The surface considered here sets a mixed problem. Acidic side chains crowd one stretch of it, a lone lysine sits nearby, and between them lie aromatic, aliphatic and small polar residues. A binder must answer the negative charge without leaving the greasy patches uncovered, and must do both from a few helical turns. The target is a DUF1987 domain-containing protein from Crenobacter sp. SG2303; the binder is a minibinder of 77 residues. Structures and binding effects alike come from a structure prediction model and its scoring of the interface, not from experiment.

Target sequence: MQNVYLAATSATPEVDFRFDSHRMSLKGESYPENAQAFYGPLLDAVGSYLAACRGANIQIDVQLAYFNSSSTKLLMSLFEQFNQAALAGNHVVVNWFHDEEDDTILEFGEEIAEDYPALELLTQALV

Starting binder sequence: MTKEEIMAKMLELEDIISETGDEELFDEFEDLYDEYSEILEENGEDTKETRHEKDFLWARTYILYVKQQKKKAAAAQ

In the starting model, binder helices 2 and 3 make the interface. On helix 2, Glu30 forms a salt bridge with target Lys73, and Tyr33 hydrogen-bonds to target Ser69. Along helix 3, Asp55 hydrogen-bonds to target Tyr66, while Phe56, Trp58, Ala59, Tyr62, Ile63 and Val66 cover the less polar ground around target Thr72, Met76 and Phe108. Lys67 and Lys70 pair with target Glu114 and Glu80. Each trial below is compared with the parent, the best design up to that point.

### Trial 1: Y33S/D55L

With Y33S/D55L in place, binding to the target is predicted to be far weaker than for the parent, which is kept. In the parent, Tyr33 hydrogen-bonds to and covers target Ser69, and Asp55 hydrogen-bonds to target Tyr66 while touching Asn68. The model finds no reliable placement for the variant, so its new contacts cannot be read. Leucine cannot hydrogen-bond through its side chain, which may contribute, but the two mutations are not separated.

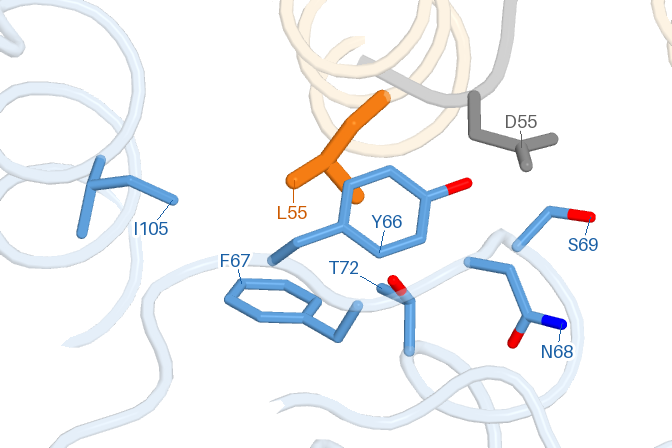
Close-up of D55L, with the old side chain in gray, the new one in orange, and target residues including Tyr66, Asn68 and Ser69 in blue. Each close-up shows one of several predicted models, with close polar atoms joined by dashes; a bond that most other predictions lack is treated as absent in the text.

### Trial 2: D55L/A59L/L64N/V66R

The D55L/A59L/L64N/V66R variant is modelled as associating much less readily than the parent, which stays in place. Leu55 trades the hydrogen bond to target Tyr66 for contact with Tyr66 and Phe67. Leu59 reaches target Phe67, Thr104 and Phe108, and Arg66 gains salt bridges with target Glu111 and Asp115. Yet the whole binder shifts, and Tyr33 loses target Ser69. New contacts seemingly do not repay the loss of the original fit, though no single mutation can be blamed.

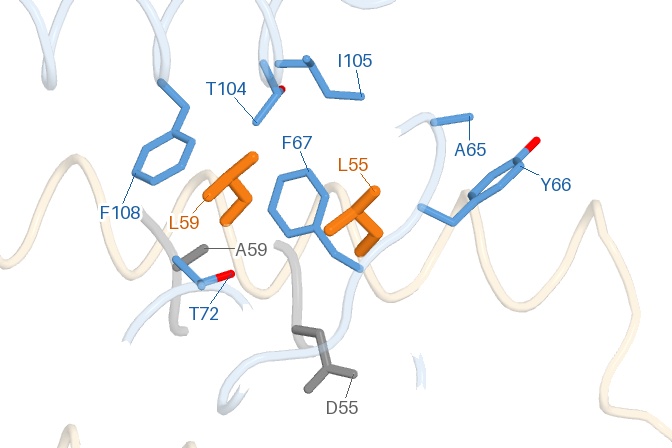
Close-up of D55L and A59L beside target Tyr66, Phe67, Thr104 and Phe108.

### Trial 3: E30Y/R51K/Y62L/V66Q

E30Y/R51K/Y62L/V66Q in the binder, when compared with the parent, produces much looser predicted binding, and the parent remains. Before the change, Glu30 pairs with target Lys73, Tyr62 lies against Lys73 and Met76, and Val66 also meets Met76; Arg51 makes only marginal contact with target Tyr66. Afterward the model commits to no pose. Tyrosine lacks the negative charge that Glu30 offers Lys73, a plausible part of the loss among four simultaneous changes.

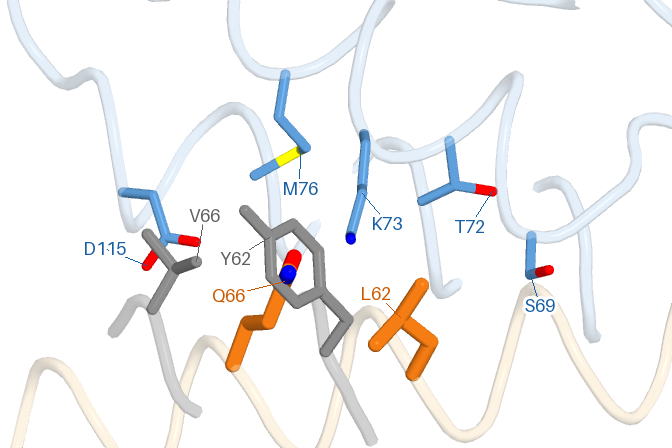
Close-up of Y62L and V66Q near target Lys73, Met76 and Asp115.

### Trial 4: E30Q/I63L

Predicted binding by the E30Q/I63L variant trails that of the parent by a wide margin, so the parent is retained. Gln30 keeps only a faint contact with target Lys73 in place of a salt bridge. Leu63 still covers target Met76, Phe108 and Glu111, but exchanges Ile112 for Asp115, and the neighboring Lys70 loses its contacts with Asp115 and Tyr116. Glutamine is neutral, so the missing charge pair is a likely contributor; the share due to I63L is unknown.

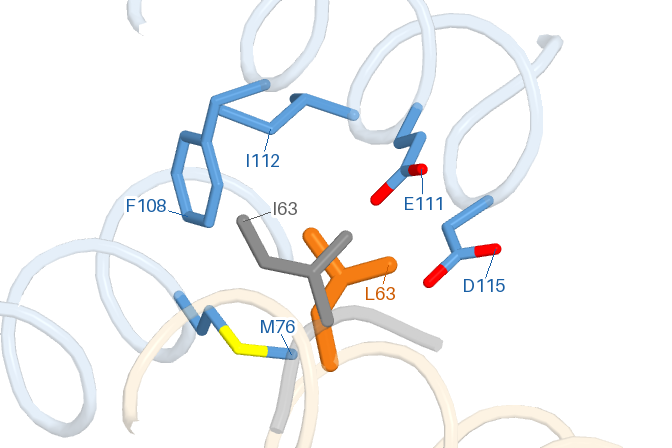
Close-up of I63L among target Met76, Phe108, Glu111, Ile112 and Asp115.

### Trial 5: S18G/I63A

Binding-wise, the S18G/I63A variant is predicted to be improved, and it becomes the new parent. Residue 18, on helix 1, has no lasting target contact before or after. Ala63 keeps target Met76 and Glu111 but gives up Phe108 and Ile112. Lys70 now hydrogen-bonds to the backbone of target Asp115, though it loses its broader contact with Asp115 and Tyr116. The contact list, shorter overall, does not explain the gain; a smaller side chain may ease crowding at position 63.

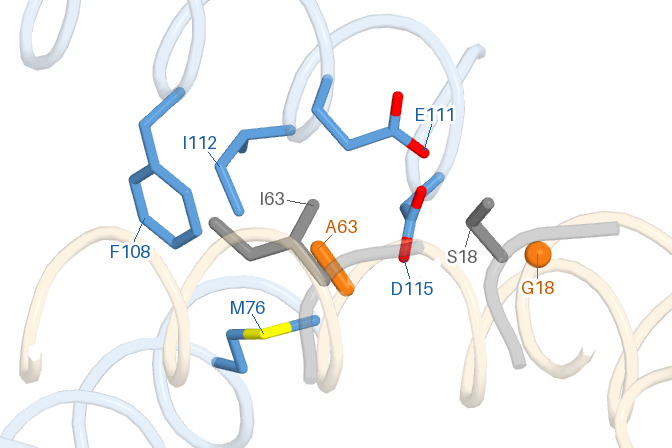
Close-up of I63A, from the S18G/I63A variant, near target Met76, Phe108, Glu111 and Ile112.

### Trial 6: H52K/K67R

With H52K/K67R applied, binding to the target is presumably reduced, and the parent carries on. On paper the charges look good: Lys52 replaces a contact with target Tyr66 by a salt bridge with Asp102, and Arg67 keeps its pairing with target Glu111 and Glu114 while adding Asp115. Against this, Leu64 loses contact with Glu111, and Lys70 loses its hydrogen bond to the Asp115 backbone. Those losses may offset the added salt bridges, but the contacts do not settle the matter.

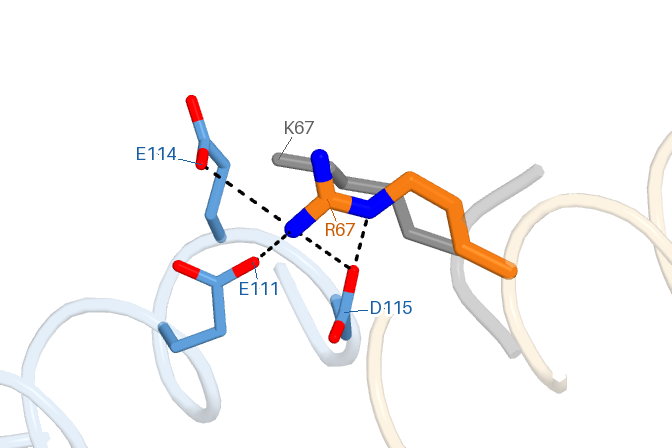
Close-up of K67R facing target Glu111, Glu114 and Asp115.

### Trial 7: K9R/W58F

With K9R/W58F in place, binding to the target is predicted to be stronger than for the parent, and the variant takes over as parent. Residue 9, on helix 1, stays clear of the target and keeps its positive charge. Phe58 holds on to target Ser69 and Lys73 but releases Thr72. Lys70 swaps its hydrogen bond to the Asp115 backbone for contact with target Tyr116. A smaller aromatic ring apparently still suits this spot, although the contacts do not show where the improvement arises.

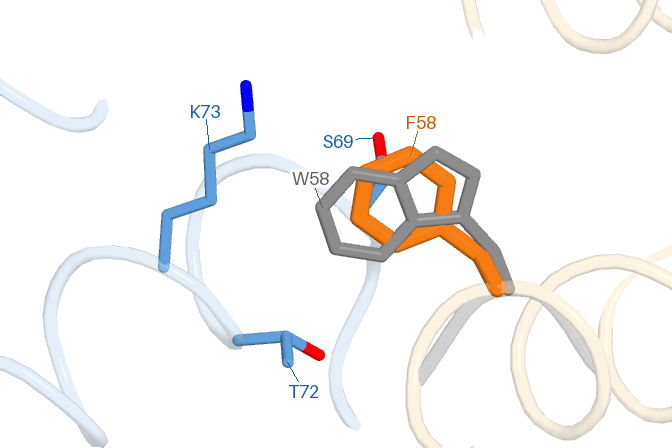
Close-up of W58F beside target Ser69, Thr72 and Lys73.

### Trial 8: D55S/R60E/Y62Q/L64F

The D55S/R60E/Y62Q/L64F variant is modelled as associating far less readily than the parent, which is kept. The parent has Asp55 bonded to target Tyr66, Arg60 lightly touching Glu107 and Phe108, Tyr62 against Lys73 and Met76, and Leu64 against Glu111. None of the replacements can be assigned a trustworthy position. R60E puts a negative charge where target Glu107 is already negative, so repulsion is a reasonable suspect, though three other mutations accompany it.

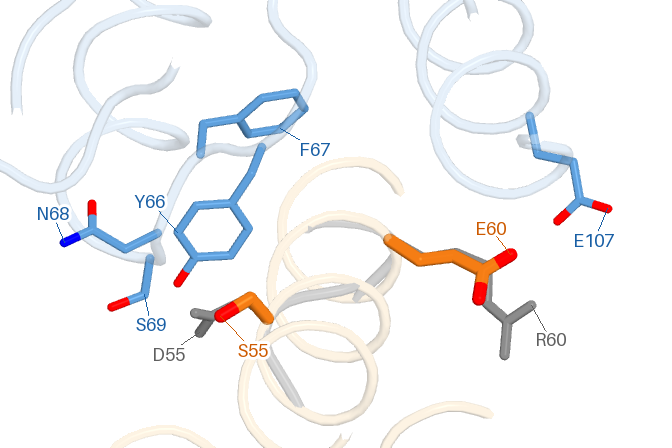
Close-up of D55S and R60E near target Tyr66, Asn68 and Glu107, with the variant laid onto the earlier design's pose.

### Trial 9: V66D/K67L

V66D/K67L in the binder, when compared with the parent, produces much looser predicted binding, and the parent stays. Asp66 still touches target Met76 and gains a hydrogen bond to Tyr116, but it sits close to the like-charged Asp115. Leu67 contacts Asp115 in place of the salt bridges that Lys67 makes with target Glu111 and Glu114. Ala63 also loses Met76 and Glu111. Adding negative charge and removing positive charge beside an acidic surface probably hurts; the pair is not resolved further.

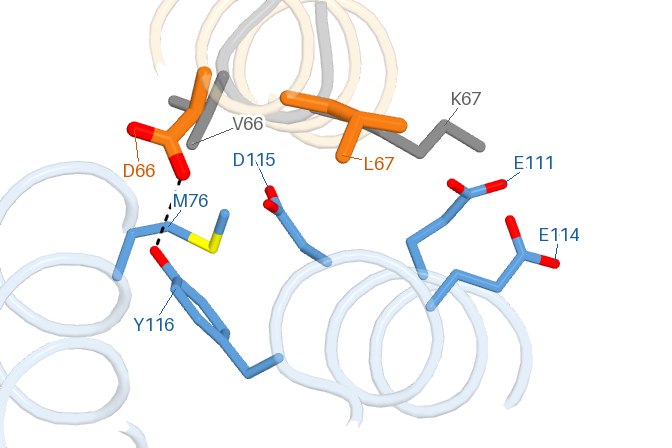
Close-up of V66D and K67L near target Met76, Glu111, Glu114, Asp115 and Tyr116.

### Trial 10: Y33F/D55S/L64F/V66D

Predicted binding by the Y33F/D55S/L64F/V66D variant falls far behind that of the parent, which is retained. Four parent contacts are at stake: Tyr33 with target Ser69, Asp55 with Tyr66 and Asn68, Leu64 with Glu111, and Val66 with Met76. The model cannot dock the variant dependably. Phenylalanine lacks the hydroxyl of Tyr33 and so cannot replace its side-chain hydrogen bond, which may matter, but the result belongs to all four mutations.

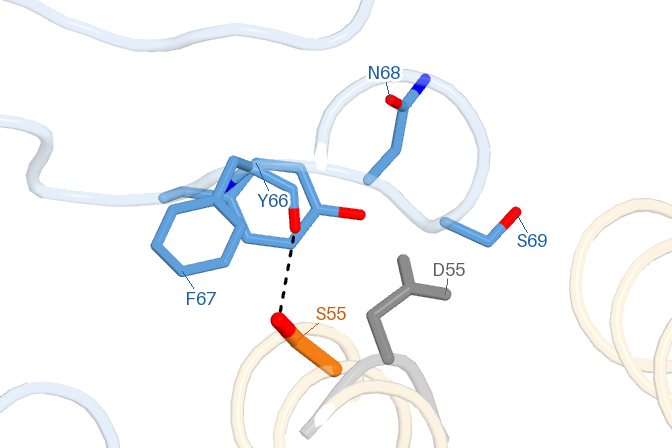
Close-up of D55S, from the Y33F/D55S/L64F/V66D variant, near target Tyr66, Phe67, Asn68 and Ser69.

### Trial 11: A63N/K67N

Binding-wise, the A63N/K67N variant is predicted to be severely impaired, and the parent holds. Ala63 had rested against target Met76 and Glu111, and Lys67 had bridged Glu111 and Glu114. With asparagine at both sites, no dependable pose emerges. Asparagine is neutral, so it cannot form the salt bridges of Lys67, and it is more polar than alanine beside Met76. Either change could contribute.

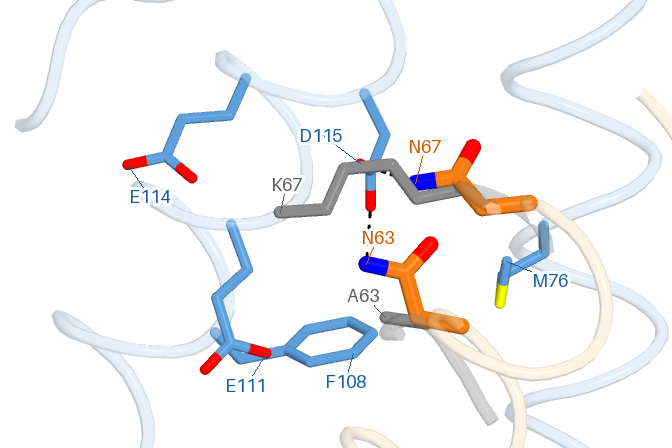
Close-up of A63N and K67N near target Met76, Glu111 and Glu114.

### Trial 12: K48Y/H52K/L64R/K67R

With K48Y/H52K/L64R/K67R applied, binding to the target is presumably enhanced, and this variant becomes the parent. Tyr48, at a position previously without lasting contact, meets target Tyr66 and hydrogen-bonds to Glu29. Lys52 pairs with Asp102, and Arg64 adds a salt bridge to the existing contact with Glu111. Arg67 bridges Glu111, Glu114 and Asp115 and hydrogen-bonds to the Glu111 backbone. More positive charge facing acidic residues is a sensible explanation. H52K/K67R lost in trial 6, but on a different parent, so the credit stays shared.

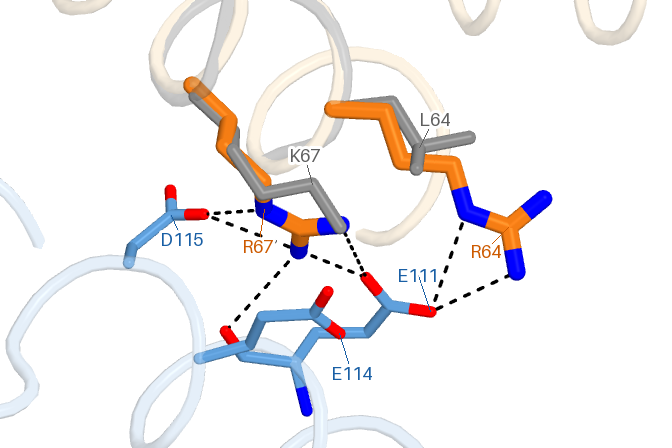
Close-up of L64R and K67R facing target Glu111, Glu114 and Asp115.

### Trial 13: A63L/R67L

With A63L/R67L in place, binding to the target is predicted to be far weaker than for the parent, which remains. Leu63 gains target Phe108, Glu111 and Ile112 in addition to Met76. Leu67, however, keeps only Asp115 and forfeits every salt bridge of Arg67. Nearby, Arg60 loses its pairing with target Glu107, and Lys70 its hydrogen bond to the Asp115 backbone. Extra nonpolar contact seemingly does not compensate for lost charge pairing, though the bulkier residue 63 may also do harm.

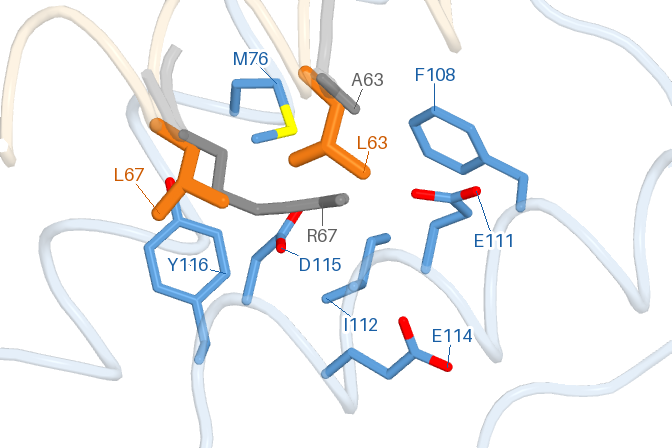
Close-up of A63L and R67L near target Met76, Phe108, Glu111, Glu114 and Asp115.

### Trial 14: Y48I/R60N

The Y48I/R60N variant is modelled as associating less readily than the parent, which is kept. Ile48 has no lasting contact where Tyr48 had met target Tyr66 and bonded to Glu29. Asn60 only grazes Glu107, Phe108 and Glu111, whereas Arg60 forms a salt bridge with Glu107 and lies against Glu111. Both replacements remove polar or charged partners of target acids, a likely reason for the loss, but their shares remain unknown.

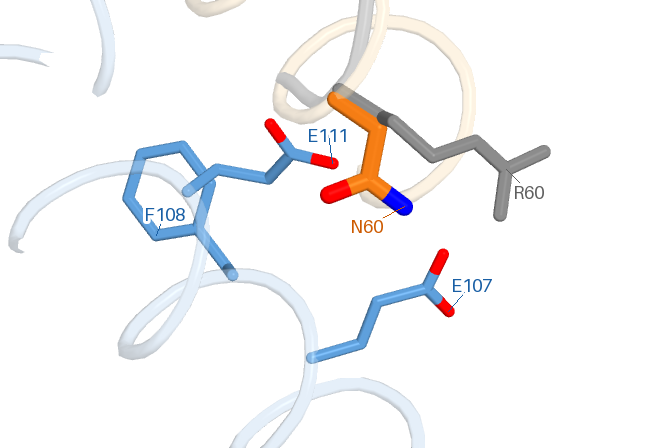
Close-up of R60N beside target Glu107, Phe108 and Glu111.

### Trial 15: F58K/R64K

F58K/R64K in the binder, when compared with the parent, produces much looser predicted binding, so the parent stays. Phe58 lies against target Ser69 and Lys73; Arg64 contacts and bridges Glu111. The variant yields no pose worth interpreting. R64K preserves positive charge, whereas F58K removes an aromatic ring and places a positive charge near target Lys73. Repulsion there is a plausible cause, though not an isolated one.

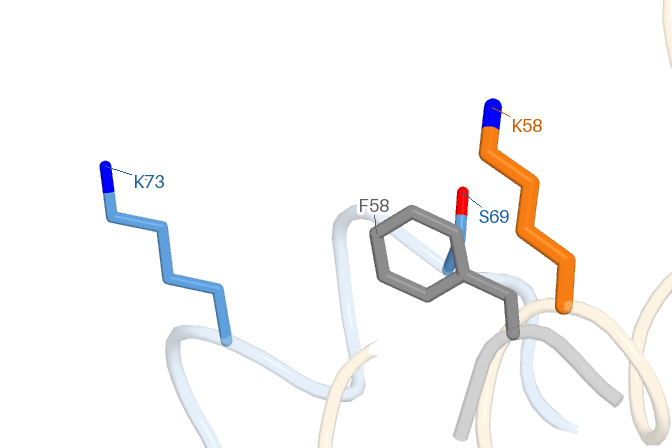
Close-up of F58K beside target Ser69 and Lys73.

### Trial 16: Y33L/Y62W/R64K/R67H

Predicted binding by the Y33L/Y62W/R64K/R67H variant trails that of the parent, which is retained. Leu33 loses target Ser69 altogether. Trp62 keeps Lys73 and Met76, Lys64 touches Glu111 without a salt bridge, and His67 is left with a hydrogen bond to Asp115. Lys52 gains a hydrogen bond to the Ala65 backbone, but Arg60 loses Glu107. The weakened pairing with target acids probably matters, with no way to rank the four mutations.

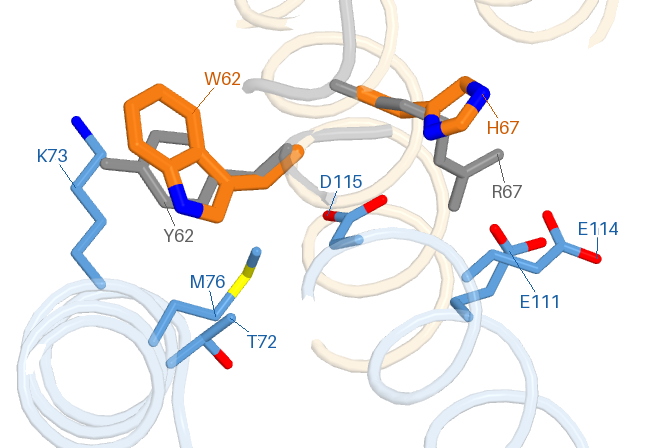
Close-up of Y62W and R67H near target Lys73, Met76, Glu111, Glu114 and Asp115.

### Trial 17: F56L/F58R

Binding-wise, the F56L/F58R variant is predicted to be severely impaired, and the parent stands. Phe56 contacts target Thr104, and Phe58 contacts Ser69 and Lys73. Both aromatic rings disappear, and the model offers no dependable arrangement in their place. Arginine near target Lys73 sets like charges together, as lysine did in trial 15, which may explain part of the loss; F56L is not tested alone.

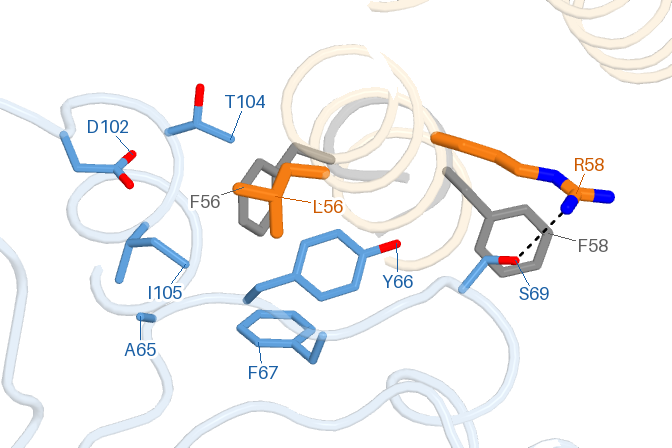
Close-up of F56L and F58R near target Ser69, Asp102 and Thr104.

### The final design

The best design is the one from trial 12, carrying K9R, S18G, K48Y, H52K, W58F, I63A, L64R and K67R. It is predicted to bind far better than the starting design, through a confidently modelled interface.

Final binder sequence: MTKEEIMARMLELEDIIGETGDEELFDEFEDLYDEYSEILEENGEDTYETRKEKDFLFARTYARYVRQQKKKAAAAQ

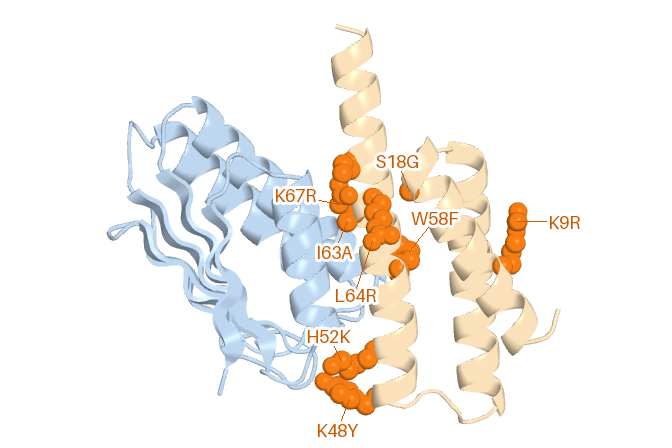
The whole final complex, with the target in pale blue, the binder in pale orange, and the side chains that differ from the start as orange spheres.

### What this target wants from a binder

The predictions favor positive charge on the part of helix 3 that faces the target's acids. Arginine at 67 serves Glu111, Glu114 and Asp115; leucine, asparagine and histidine there all appear in losing variants. Arginine at 64 and 60 suits Glu111 and Glu107, and lysine at 52 can reach Asp102, though its benefit appears only in company. Lys70, never mutated, pairs with Glu80.

Near target Lys73 the preference reverses. Glutamate at 30 supplies a matching charge, and phenylalanine at 58 is favored over lysine or arginine. Tyrosine at 33 and aspartate at 55 keep hydrogen bonds to Ser69 and Tyr66, and every replacement tried at either site belongs to a losing combination. Tyrosine at 48 adds contact with Tyr66 and Glu29.

Beside Met76, the predictions favor small, nonpolar alanine at 63 and valine at 66, with tyrosine at 62. Larger or more polar choices at 63 lose, always alongside another mutation. What to avoid is negative charge facing the acids, positive charge beside Lys73, and nonpolar bulk bought at the price of a salt bridge. Most of these lessons come from combined mutations, so they are best held as leanings until single changes are tested.